# Substitutions in a nanobody against methanesulfonate monooxygenase

The target is the beta subunit of methanesulfonate monooxygenase hydroxylase from Methylosulfonomonas methylovora.

Target sequence: MDIQTEMTAPPLSGGLDPAQARDAADAVRNAIYRATILLDSQKWDEWLALCADNFVYDIKAWSPEINYDMTYLHGSRKDLEALIRLLPKHNTDHSPLTRHTTIYTVDVADEGATAKGVSAFIVFQHLLDGTNSHIDAGESRLFLVGKYYDTFRIENGQALFTSRETRLENRRLDKGSHWPI

The binder is a 124-residue nanobody (VHH), with this starting sequence: QVQLQESGGGLVQPGSSLRLSCAASGFTFSDFDMHWVRQAPGKGPEWVSSISRTGDTTNYATSVKGRFSISRDNPSKTLYLQMNSLRPEDSAVYYCAAFEHLSLLERHPPRFYRGQGTQVTVSS

Backbone model:
Amino acid sequence: MDIQTEMTAPPLSGGLDPAQARDAADAVRNAIYRATILLDSQKWDEWLALCADNFVYDIKAWSPEINYDMTYLHGSRKDLEALIRLLPKHNTDHSPLTRHTTIYTVDVADEGATAKGVSAFIVFQHLLDGTNSHIDAGESRLFLVGKYYDTFRIENGQALFTSRETRLENRRLDKGSHWPI
Amino acid sequence: QVQLQESGGGLVQPGSSLRLSCAASGFTFSDFDMHWVRQAPGKGPEWVSSISRTGDTTNYATSVKGRFSISRDNPSKTLYLQMNSLRPEDSAVYYCAAFEHLSLLERHPPRFYRGQGTQVTVSS
Repeated sequence: MDIQTEMTAPPLSGGLDPAQARDAADAVRNAIYRATILLDSQKWDEWLALCADNFVYDIKAWSPEINYDMTYLHGSRKDLEALIRLLPKHNTDHSPLTRHTTIYTVDVADEGATAKGVSAFIVFQHLLDGTNSHIDAGESRLFLVGKYYDTFRIENGQALFTSRETRLENRRLDKGSHWPI
Repeated sequence: QVQLQESGGGLVQPGSSLRLSCAASGFTFSDFDMHWVRQAPGKGPEWVSSISRTGDTTNYATSVKGRFSISRDNPSKTLYLQMNSLRPEDSAVYYCAAFEHLSLLERHPPRFYRGQGTQVTVSS
């Protein structure tokens, strides 16, 4: 039995019905959590499949020293694709990372066509024998702390990232942060 | 060895103009976004204006928009602030600040520099 065929009407013009709003918000939450897993697992092609062709990537921090934002770096989707292909042979820290992401808000707009997500994250870096000094092996270090300000386009029930603005609390970008965060 | 040296401040009457300069040395000037920041006695820093590495993008605080103009000359490693129609509220020590914009392959703590400032006093 298909409950959807028993509904009498779609939403009225100018508004998004509650079920469509929930489905859009769920698609966004799924994209944020799936991105967390894919980034930690280094499944770069699968992660890029969550990103729209016009995806924009920024890393920023607030500067209390001047009461304004600092932009640390910026990249297009094309820039990130090139970076990902380069990084396996680049002199960066290849230590594994664990990311914890907590979604704060999801705001659906444009009658379900776009959305914004705010989430918090903490990233730990795990030092291993043979990659780092044996004295440091087994240590987990706080690596990155901040918030993601994400924008999305929603298509066919799937949320695609159109931007990720990462705002760092720990104003530091060491080796190992070359990979998309 | 990094140095940001502001100059051009002074005591002026309301409605006057001043041009501030900031001479930079000891770092690659064209890799940095540049800012003017001011601080009056007993107050926190107030961001005034910014200019991108290439000069293509400028931004202004609402309080100065239309009166102040930021510019940079990368060959001479100099930042400028043209201040017109000065008001008593514009009185402050003015600092230039530099924030590094990293490439996608650079990883180190992004560098930040600030000068010692130049005093601007607007009074009758």

The site on the target takes in the strands and loop from Ser63 to His74, a helical patch of Asp79, Leu83 and Leu86, nearby His90, and a loop from Arg171 to His178. Numbering runs sequentially along each chain and follows no antibody scheme. Every structure and binding effect here is computed, not measured.

## p.Phe99Leu

Q: In the binder's third complementarity-determining region (CDR3), Phe99 rests against target Ser63, Ile66 and Met70. Gain, loss or no change in predicted binding from p.Phe99Leu?

A: Essentially no change, so the starting design remains the running best. Leucine keeps target Ile66 and Met70 but no longer reaches Ser63, suggesting that the aromatic ring offers little over a smaller hydrophobic group.

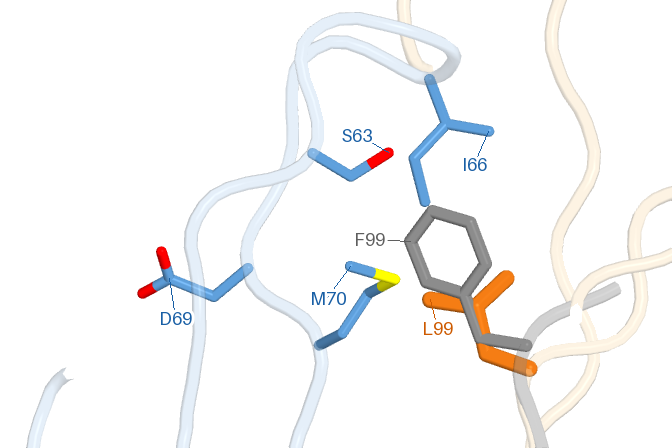
Close-up of p.Phe99Leu, with the old side chain gray, the new one orange, and target Ser63, Ile66, Asp69 and Met70 blue. Dashes in these pictures mark polar contacts in a single prediction; the text follows the consensus of the predictions, so the two can differ.

## p.His108Met and p.Phe112Tyr

Q: Binder His108 shares a backbone hydrogen bond with target Leu173, while binder Phe112 lies against target Glu65 and Ile66. What do p.His108Met and p.Phe112Tyr together do to predicted affinity?

A: They lower it and are discarded. Both positions keep their partners, although binder Trp47 loses target Ile66. The contacts offer no clear explanation, and neither substitution can be blamed alone.

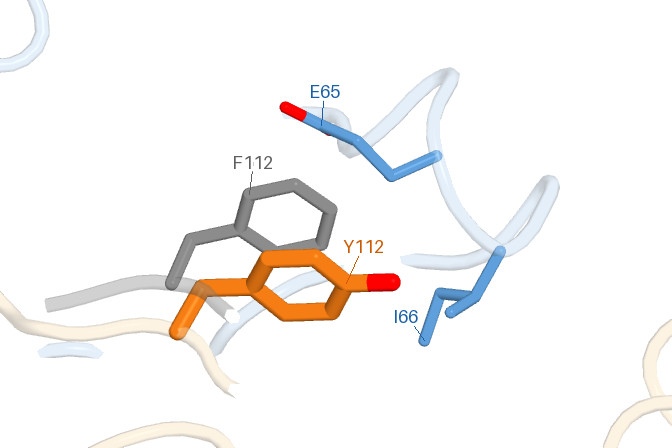
Close-up of p.Phe112Tyr with target Glu65 and Ile66.

## p.His108Tyr

Q: Binder His108 meets target Leu173 backbone to backbone. Would p.His108Tyr be expected to leave the nanobody binding any differently from the running best?

A: Yes, more weakly in the prediction, so histidine stays. Tyrosine touches target Tyr72, Leu173 and Asp174 and hydrogen-bonds to His178. However, the binder shifts, and its backbone bonds to target Leu173 and Tyr72 disappear. The new side-chain contacts probably fail to repay that loss.

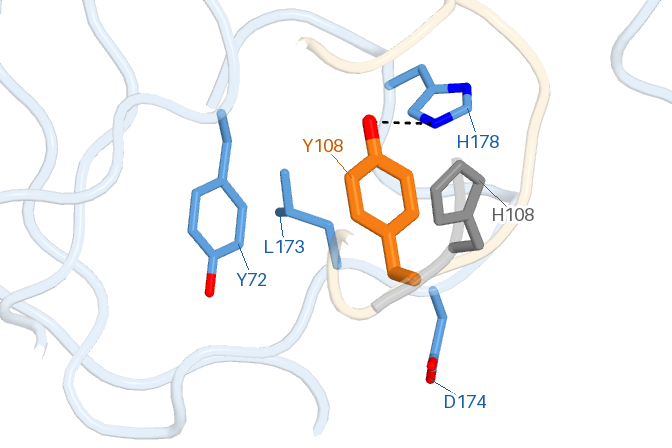
Close-up of p.His108Tyr with target Tyr72, Leu173, Asp174 and His178.

## p.Arg107Met

Q: Binder Arg107 lies along target Leu173, Asp174, Ser177 and His178, hydrogen-bonding to the side chain and backbone of Ser177. Does p.Arg107Met render the binder less effective in modelled binding?

A: Probably yes, and the candidate is set aside. Methionine touches target Lys175 and His178, but the bonds to Ser177 vanish, as does the backbone bond between binder His108 and target Leu173. Arginine's hydrogen-bond donors may help hold CDR3 against this loop.

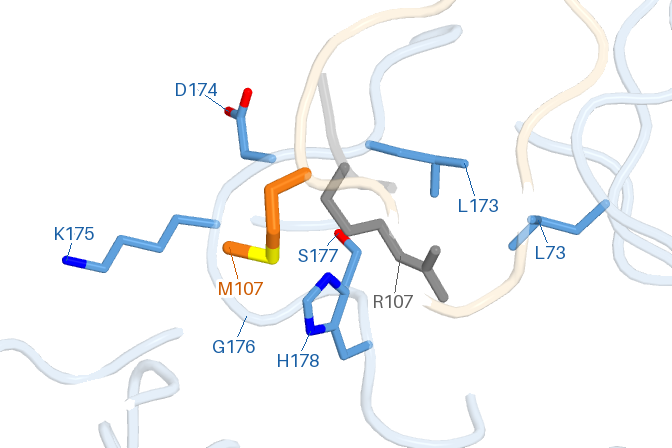
Close-up of p.Arg107Met with target Leu73 and the stretch from Leu173 to His178.

## p.Pro109Asp and p.Pro110Tyr

Q: Binder Pro109 only grazes target Arg172, Leu173 and Asp174, and binder Pro110 sits on target Tyr72. What verdict describes the predicted binding consequence of p.Pro109Asp with p.Pro110Tyr?

A: Decline. The aspartate forms a salt bridge with target Arg172, and the tyrosine hydrogen-bonds to target Arg171, but binder Leu104 and Leu105 lose target Asp79 and Leu86, respectively. Removing both prolines may loosen CDR3, though their effects cannot be separated here. Neither substitution is kept.

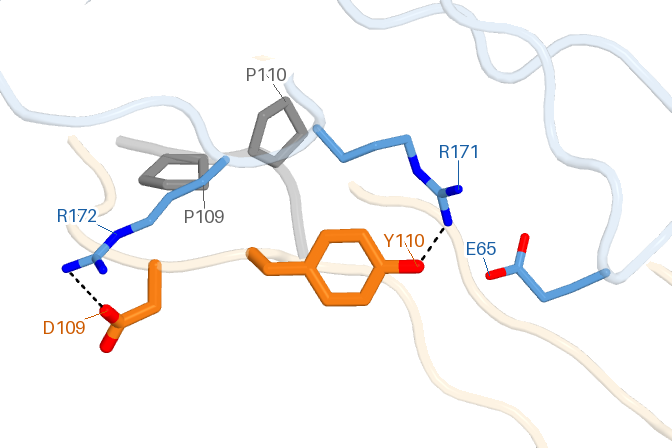
Close-up of p.Pro109Asp and p.Pro110Tyr with target Glu65, Arg171 and Arg172, the old binder superimposed on the new pose.

## p.Leu104Thr

Q: Binder Leu104, in CDR3, leans on Asp79 in the target's helical patch. Gain, loss or no change in computed affinity from p.Leu104Thr?

A: No real change, and leucine stays. Threonine merely brushes target His178, while binder His101 picks up a hydrogen bond to the backbone of target His74. Either the leucine contributes little or adjustments nearby make up for it.

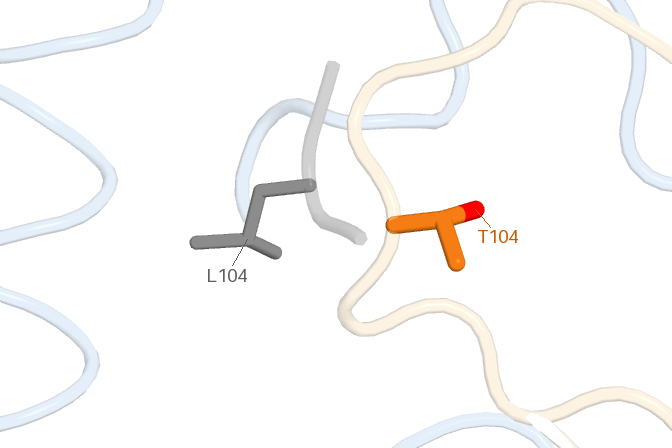
Close-up of p.Leu104Thr, the old binder superimposed on the new pose, with no target residue near enough to draw.

## p.Pro109Trp

Q: Binder Pro109 makes only glancing contact with target Arg172, Leu173 and Asp174. What does p.Pro109Trp do to the predicted strength of the complex?

A: It weakens it, and the running best stands. Tryptophan settles against target Arg172, while binder Trp47 loses target Ile66 and binder Leu105 trades target Leu86 for His90. The bulky ring may disturb the binder's seating more than its own contact is worth.

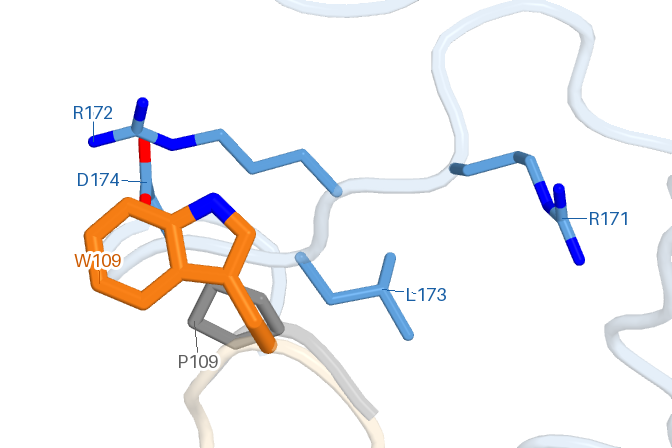
Close-up of p.Pro109Trp with target Arg171, Arg172, Leu173 and Asp174.

## p.Pro110Trp

Q: Binder Pro110 rests on target Tyr72. Would p.Pro110Trp leave the nanobody's modelled binding any different from that of the running best?

A: No, essentially no different, so proline stays. Tryptophan spreads over target Ala61, Met70, Tyr72 and Arg171, but binder His108 loses its backbone bond to target Leu173. The broader packing and the lost bond plausibly offset each other.

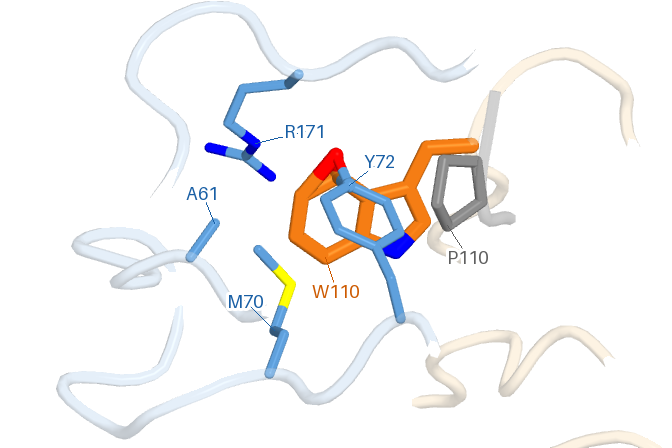
Close-up of p.Pro110Trp with target Ala61, Met70, Tyr72 and Arg171.

## p.Leu102Gln and p.Arg107Pro

Q: Binder Leu102, in CDR3, pairs its backbone with target Tyr72 and touches Leu73 and Leu173. Binder Arg107 lines the target loop and hydrogen-bonds to its Ser177. Are p.Leu102Gln and p.Arg107Pro predicted to render the nanobody less effective at binding?

A: Yes, less effective, and both are dropped. Glutamine preserves the backbone pairing but loses target Leu73, and proline stays beside the loop without hydrogen-bonding to target Ser177. Those missing bonds are a plausible cost, as with p.Arg107Met, but either substitution could be responsible.

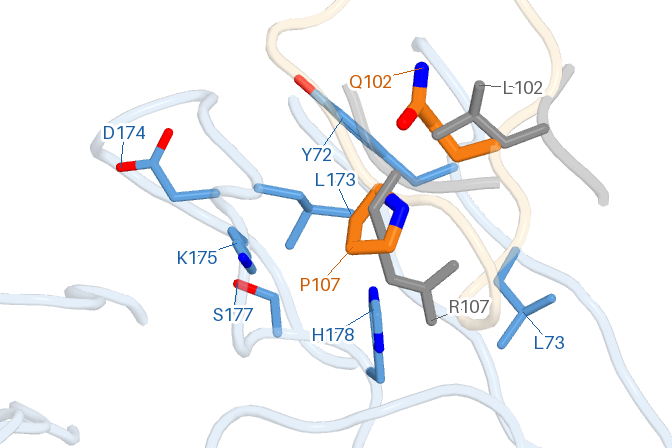
Close-up of p.Leu102Gln and p.Arg107Pro with target residues including Tyr72, Leu73, Leu173, Ser177 and His178.

## p.His101Tyr

Q: Binder His101, in CDR3, lies against Thr71 and Leu73 on a target strand. What is the computed binding consequence of p.His101Tyr?

A: None. Tyrosine retains these partners and adds a hydrogen bond to the backbone of target His74, but is not carried forward. A new hydrogen bond may bring little when it only replaces one with water.

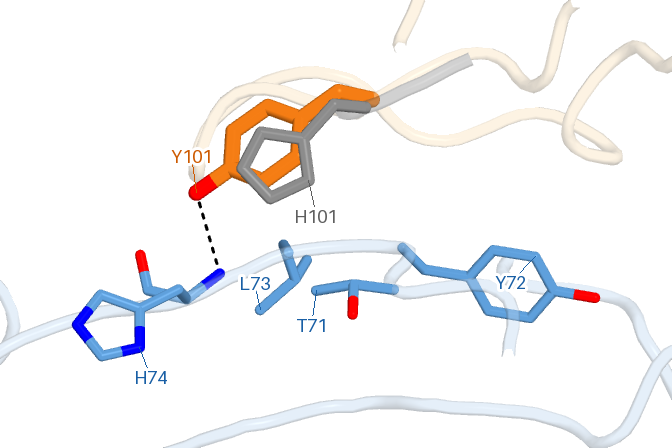
Close-up of p.His101Tyr with target Thr71, Tyr72, Leu73 and His74.

## p.Leu102Trp

Q: Binder Leu102 nestles against target Leu73 and Leu173, its backbone bonded to that of Tyr72. What does p.Leu102Trp do to the modelled strength of the complex?

A: It weakens it slightly, so leucine stays. Tryptophan reaches target Tyr72, Leu173, Ser177 and Trp179, but the binder moves and the backbone bond is lost. The larger ring seems to fit only by rearranging its surroundings.

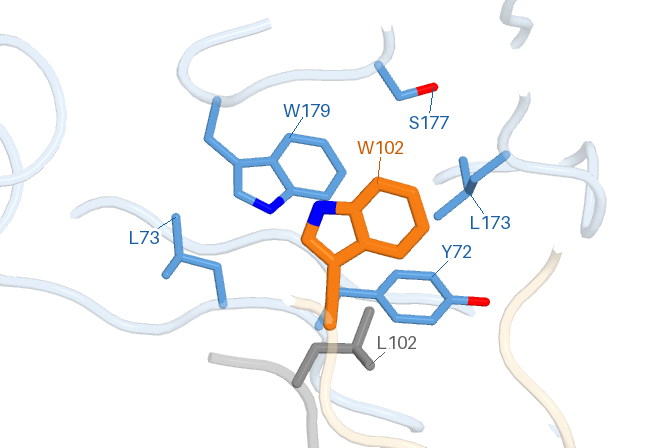
Close-up of p.Leu102Trp with target Tyr72, Leu73, Leu173, Ser177 and Trp179.

## p.Phe99Asn

Q: Binder Phe99 touches target Ser63, Ile66 and Met70. Gain, loss or no change in predicted binding from p.Phe99Asn?

A: A large gain, and this candidate becomes the running best. Asparagine gives up target Ser63 and Ile66, keeps Met70, and hydrogen-bonds to the backbone of Thr71. Binder Phe112 also reaches target Met70. Since leucine made no difference here, removing the ring is unlikely to be enough. The benefit probably comes from a short polar side chain satisfying a backbone group on the target strand.

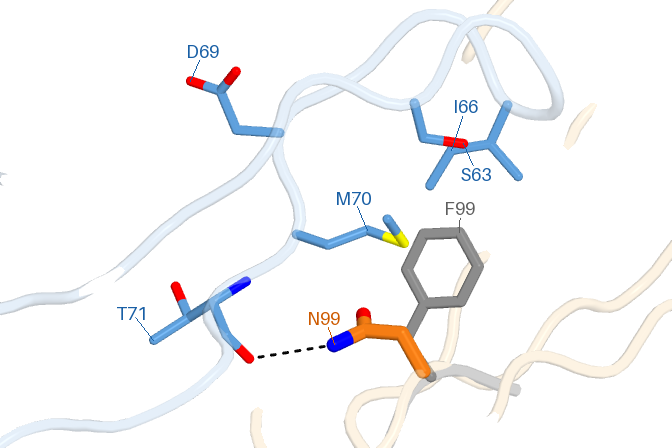
Close-up of p.Phe99Asn with target Ser63, Ile66, Asp69, Met70 and Thr71.

## p.Asn99Tyr

Q: Binder Asn99 now touches target Met70 and bonds to the backbone of Thr71. What does p.Asn99Tyr do to the binder's predicted affinity?

A: It lowers it sharply, so asparagine stays. Tyrosine keeps target Met70 but loses the hydrogen bond, and binder His101 also parts from target Thr71. Polarity alone appears insufficient, as tyrosine's hydroxyl probably lies too far out to stand in for the amide.

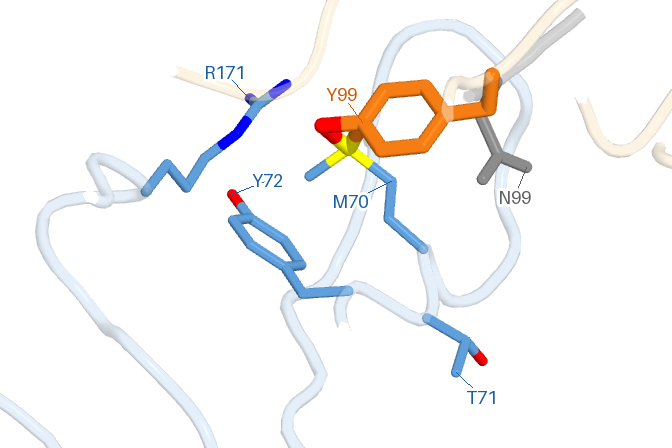
Close-up of p.Asn99Tyr with target Met70, Thr71, Tyr72 and Arg171.

## p.Leu102Trp alongside binder Asn99

Q: In the running best, binder Leu102 pairs with the backbone of target Tyr72 and touches Leu173. Would p.Leu102Trp be expected to leave this nanobody binding any differently?

A: Yes, slightly more weakly in the prediction, and it is not kept. This time the backbone bond survives, and tryptophan contacts target Leu73, Leu83 and Leu173 and hydrogen-bonds to His178. Meanwhile, binder Leu104 and Leu105 lose some of their former partners around the helical patch. Crowding of neighbours would explain both tryptophan results better than a broken backbone bond would.

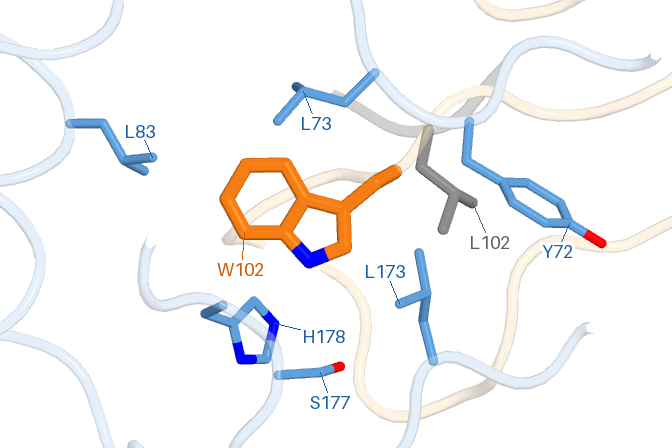
Close-up of p.Leu102Trp with target Tyr72, Leu73, Leu83, Leu173, Ser177 and His178.

## p.Ser50Phe

Q: Binder Ser50, in CDR2, sits against target Tyr68. Does p.Ser50Phe render the binder less effective in computed binding?

A: No, about equally effective, and serine stays. Phenylalanine touches the same target tyrosine, and binder His35 joins it there. This spot seems to have room for a ring without rewarding one.

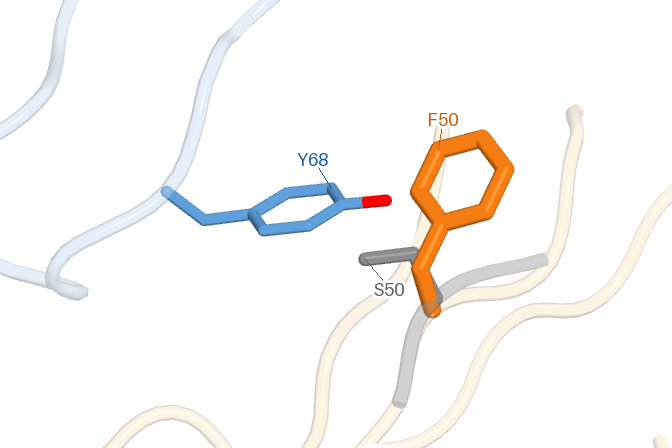
Close-up of p.Ser50Phe with target Tyr68.

## p.Pro109His

Q: Binder Pro109 skims target Arg172 and Asp174 in the running best. What verdict sums up the predicted binding consequence of p.Pro109His?

A: Improvement. It is slight, but this candidate becomes the running best. Histidine hydrogen-bonds to the backbone of target Arg171, and elsewhere only the contact between binder Leu105 and target His90 is lost. Aspartate and tryptophan, tried in the starting design, engaged target Arg172 and altered more of the interface. Reaching the backbone with little disturbance may be what sets histidine apart.

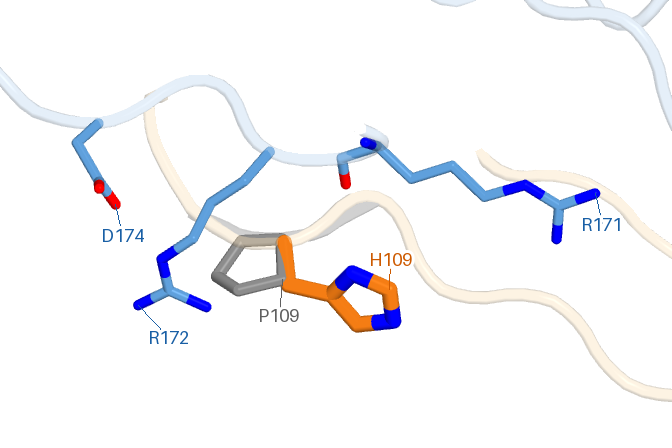
Close-up of p.Pro109His with target Arg171, Arg172 and Asp174.

## p.Asn99Phe

Q: With His109 in place, binder Asn99 still touches target Met70 and bonds to the backbone of Thr71. What does p.Asn99Phe do to the computed strength of the complex?

A: It weakens it greatly, so asparagine stays. Phenylalanine recovers target Ser63 and Ile66, but binder positions 99 and 101 both lose their hydrogen bonds to the backbone of target Thr71. The reversal supports the inference that polar contact with this strand is worth more than the ring's packing.

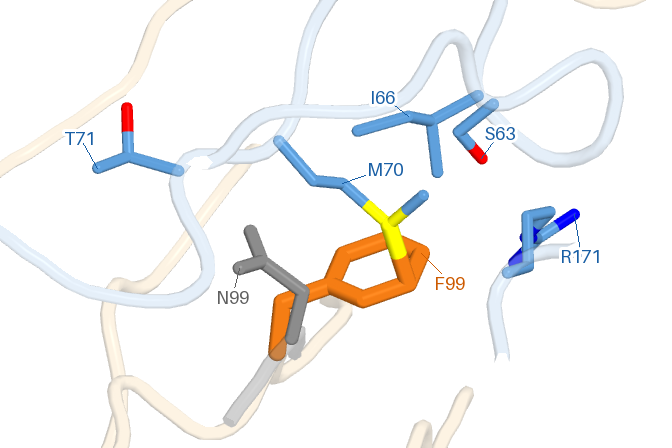
Close-up of p.Asn99Phe with target Ser63, Ile66, Met70, Thr71 and Arg171.

## p.Thr58Ile and p.His101Arg

Q: Binder Thr58, in CDR2, has no lasting contact with the target, while binder His101 touches target Thr71 and bonds to its backbone. Gain, loss or no change in predicted binding from p.Thr58Ile with p.His101Arg?

A: A slight gain, and both enter the running best. Isoleucine likewise finds no consistent partner, arginine touches target Thr71 without the hydrogen bond, and binder Leu105 regains target His90. These contacts do not clearly explain the gain, and neither substitution can be credited alone.

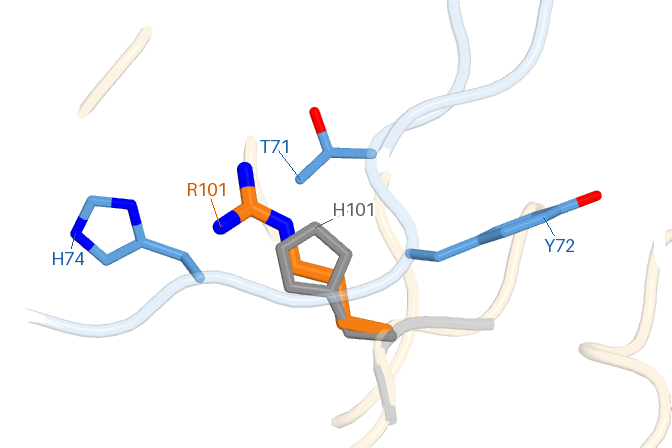
Close-up of p.His101Arg with target Thr71, Tyr72 and His74.

## What this target wants from a binder

The best design overall carries p.Thr58Ile, p.Phe99Asn, p.His101Arg and p.Pro109His. It is predicted to bind far better than the starting design, and its interface is modelled with confidence.

Final sequence: QVQLQESGGGLVQPGSSLRLSCAASGFTFSDFDMHWVRQAPGKGPEWVSSISRTGDTINYATSVKGRFSISRDNPSKTLYLQMNSLRPEDSAVYYCAANERLSLLERHHPRFYRGQGTQVTVSS

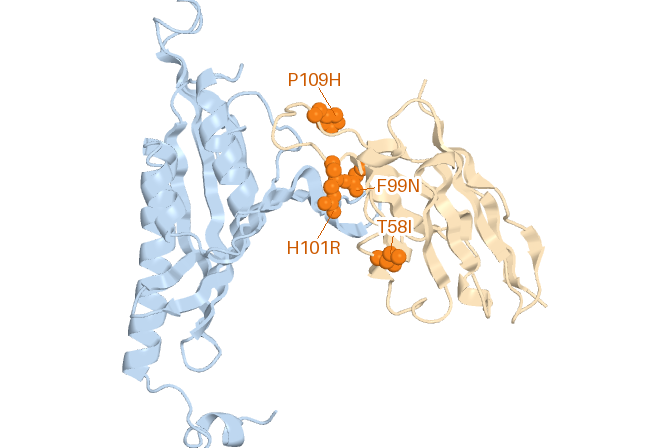
The whole final complex, with the target pale blue, the binder pale orange, and side chains that differ from the start as orange spheres.

The predictions favor a CDR3 that hydrogen-bonds to the target's backbone. The clearest preference is for a short amide, asparagine, at binder position 99, reaching target Thr71. Histidine at binder position 109 adds a smaller benefit opposite target Arg171. Binder Leu102 and His108 pair their backbones with target Tyr72 and Leu173, respectively, and binder Arg107 is probably worth keeping for its bonds to target Ser177.

Hydrophobic contacts surround these bonds in the favored model. Binder Leu105 covers target Leu83 and Leu86, binder Val37 and Phe112 meet target Ile66, and binder Trp47 lies on target Tyr68. Binder positions 50, 101, 104 and 110 appear more forgiving, each accepting a quite different side chain with little predicted effect.

The predictions disfavor phenylalanine, leucine or tyrosine in place of binder Asn99, tryptophan at 102 or 109, and tyrosine at 108. On this surface a larger side chain often touches more of the target without improving predicted binding, so the favored choice is a well-placed polar group that leaves the existing backbone pairing intact.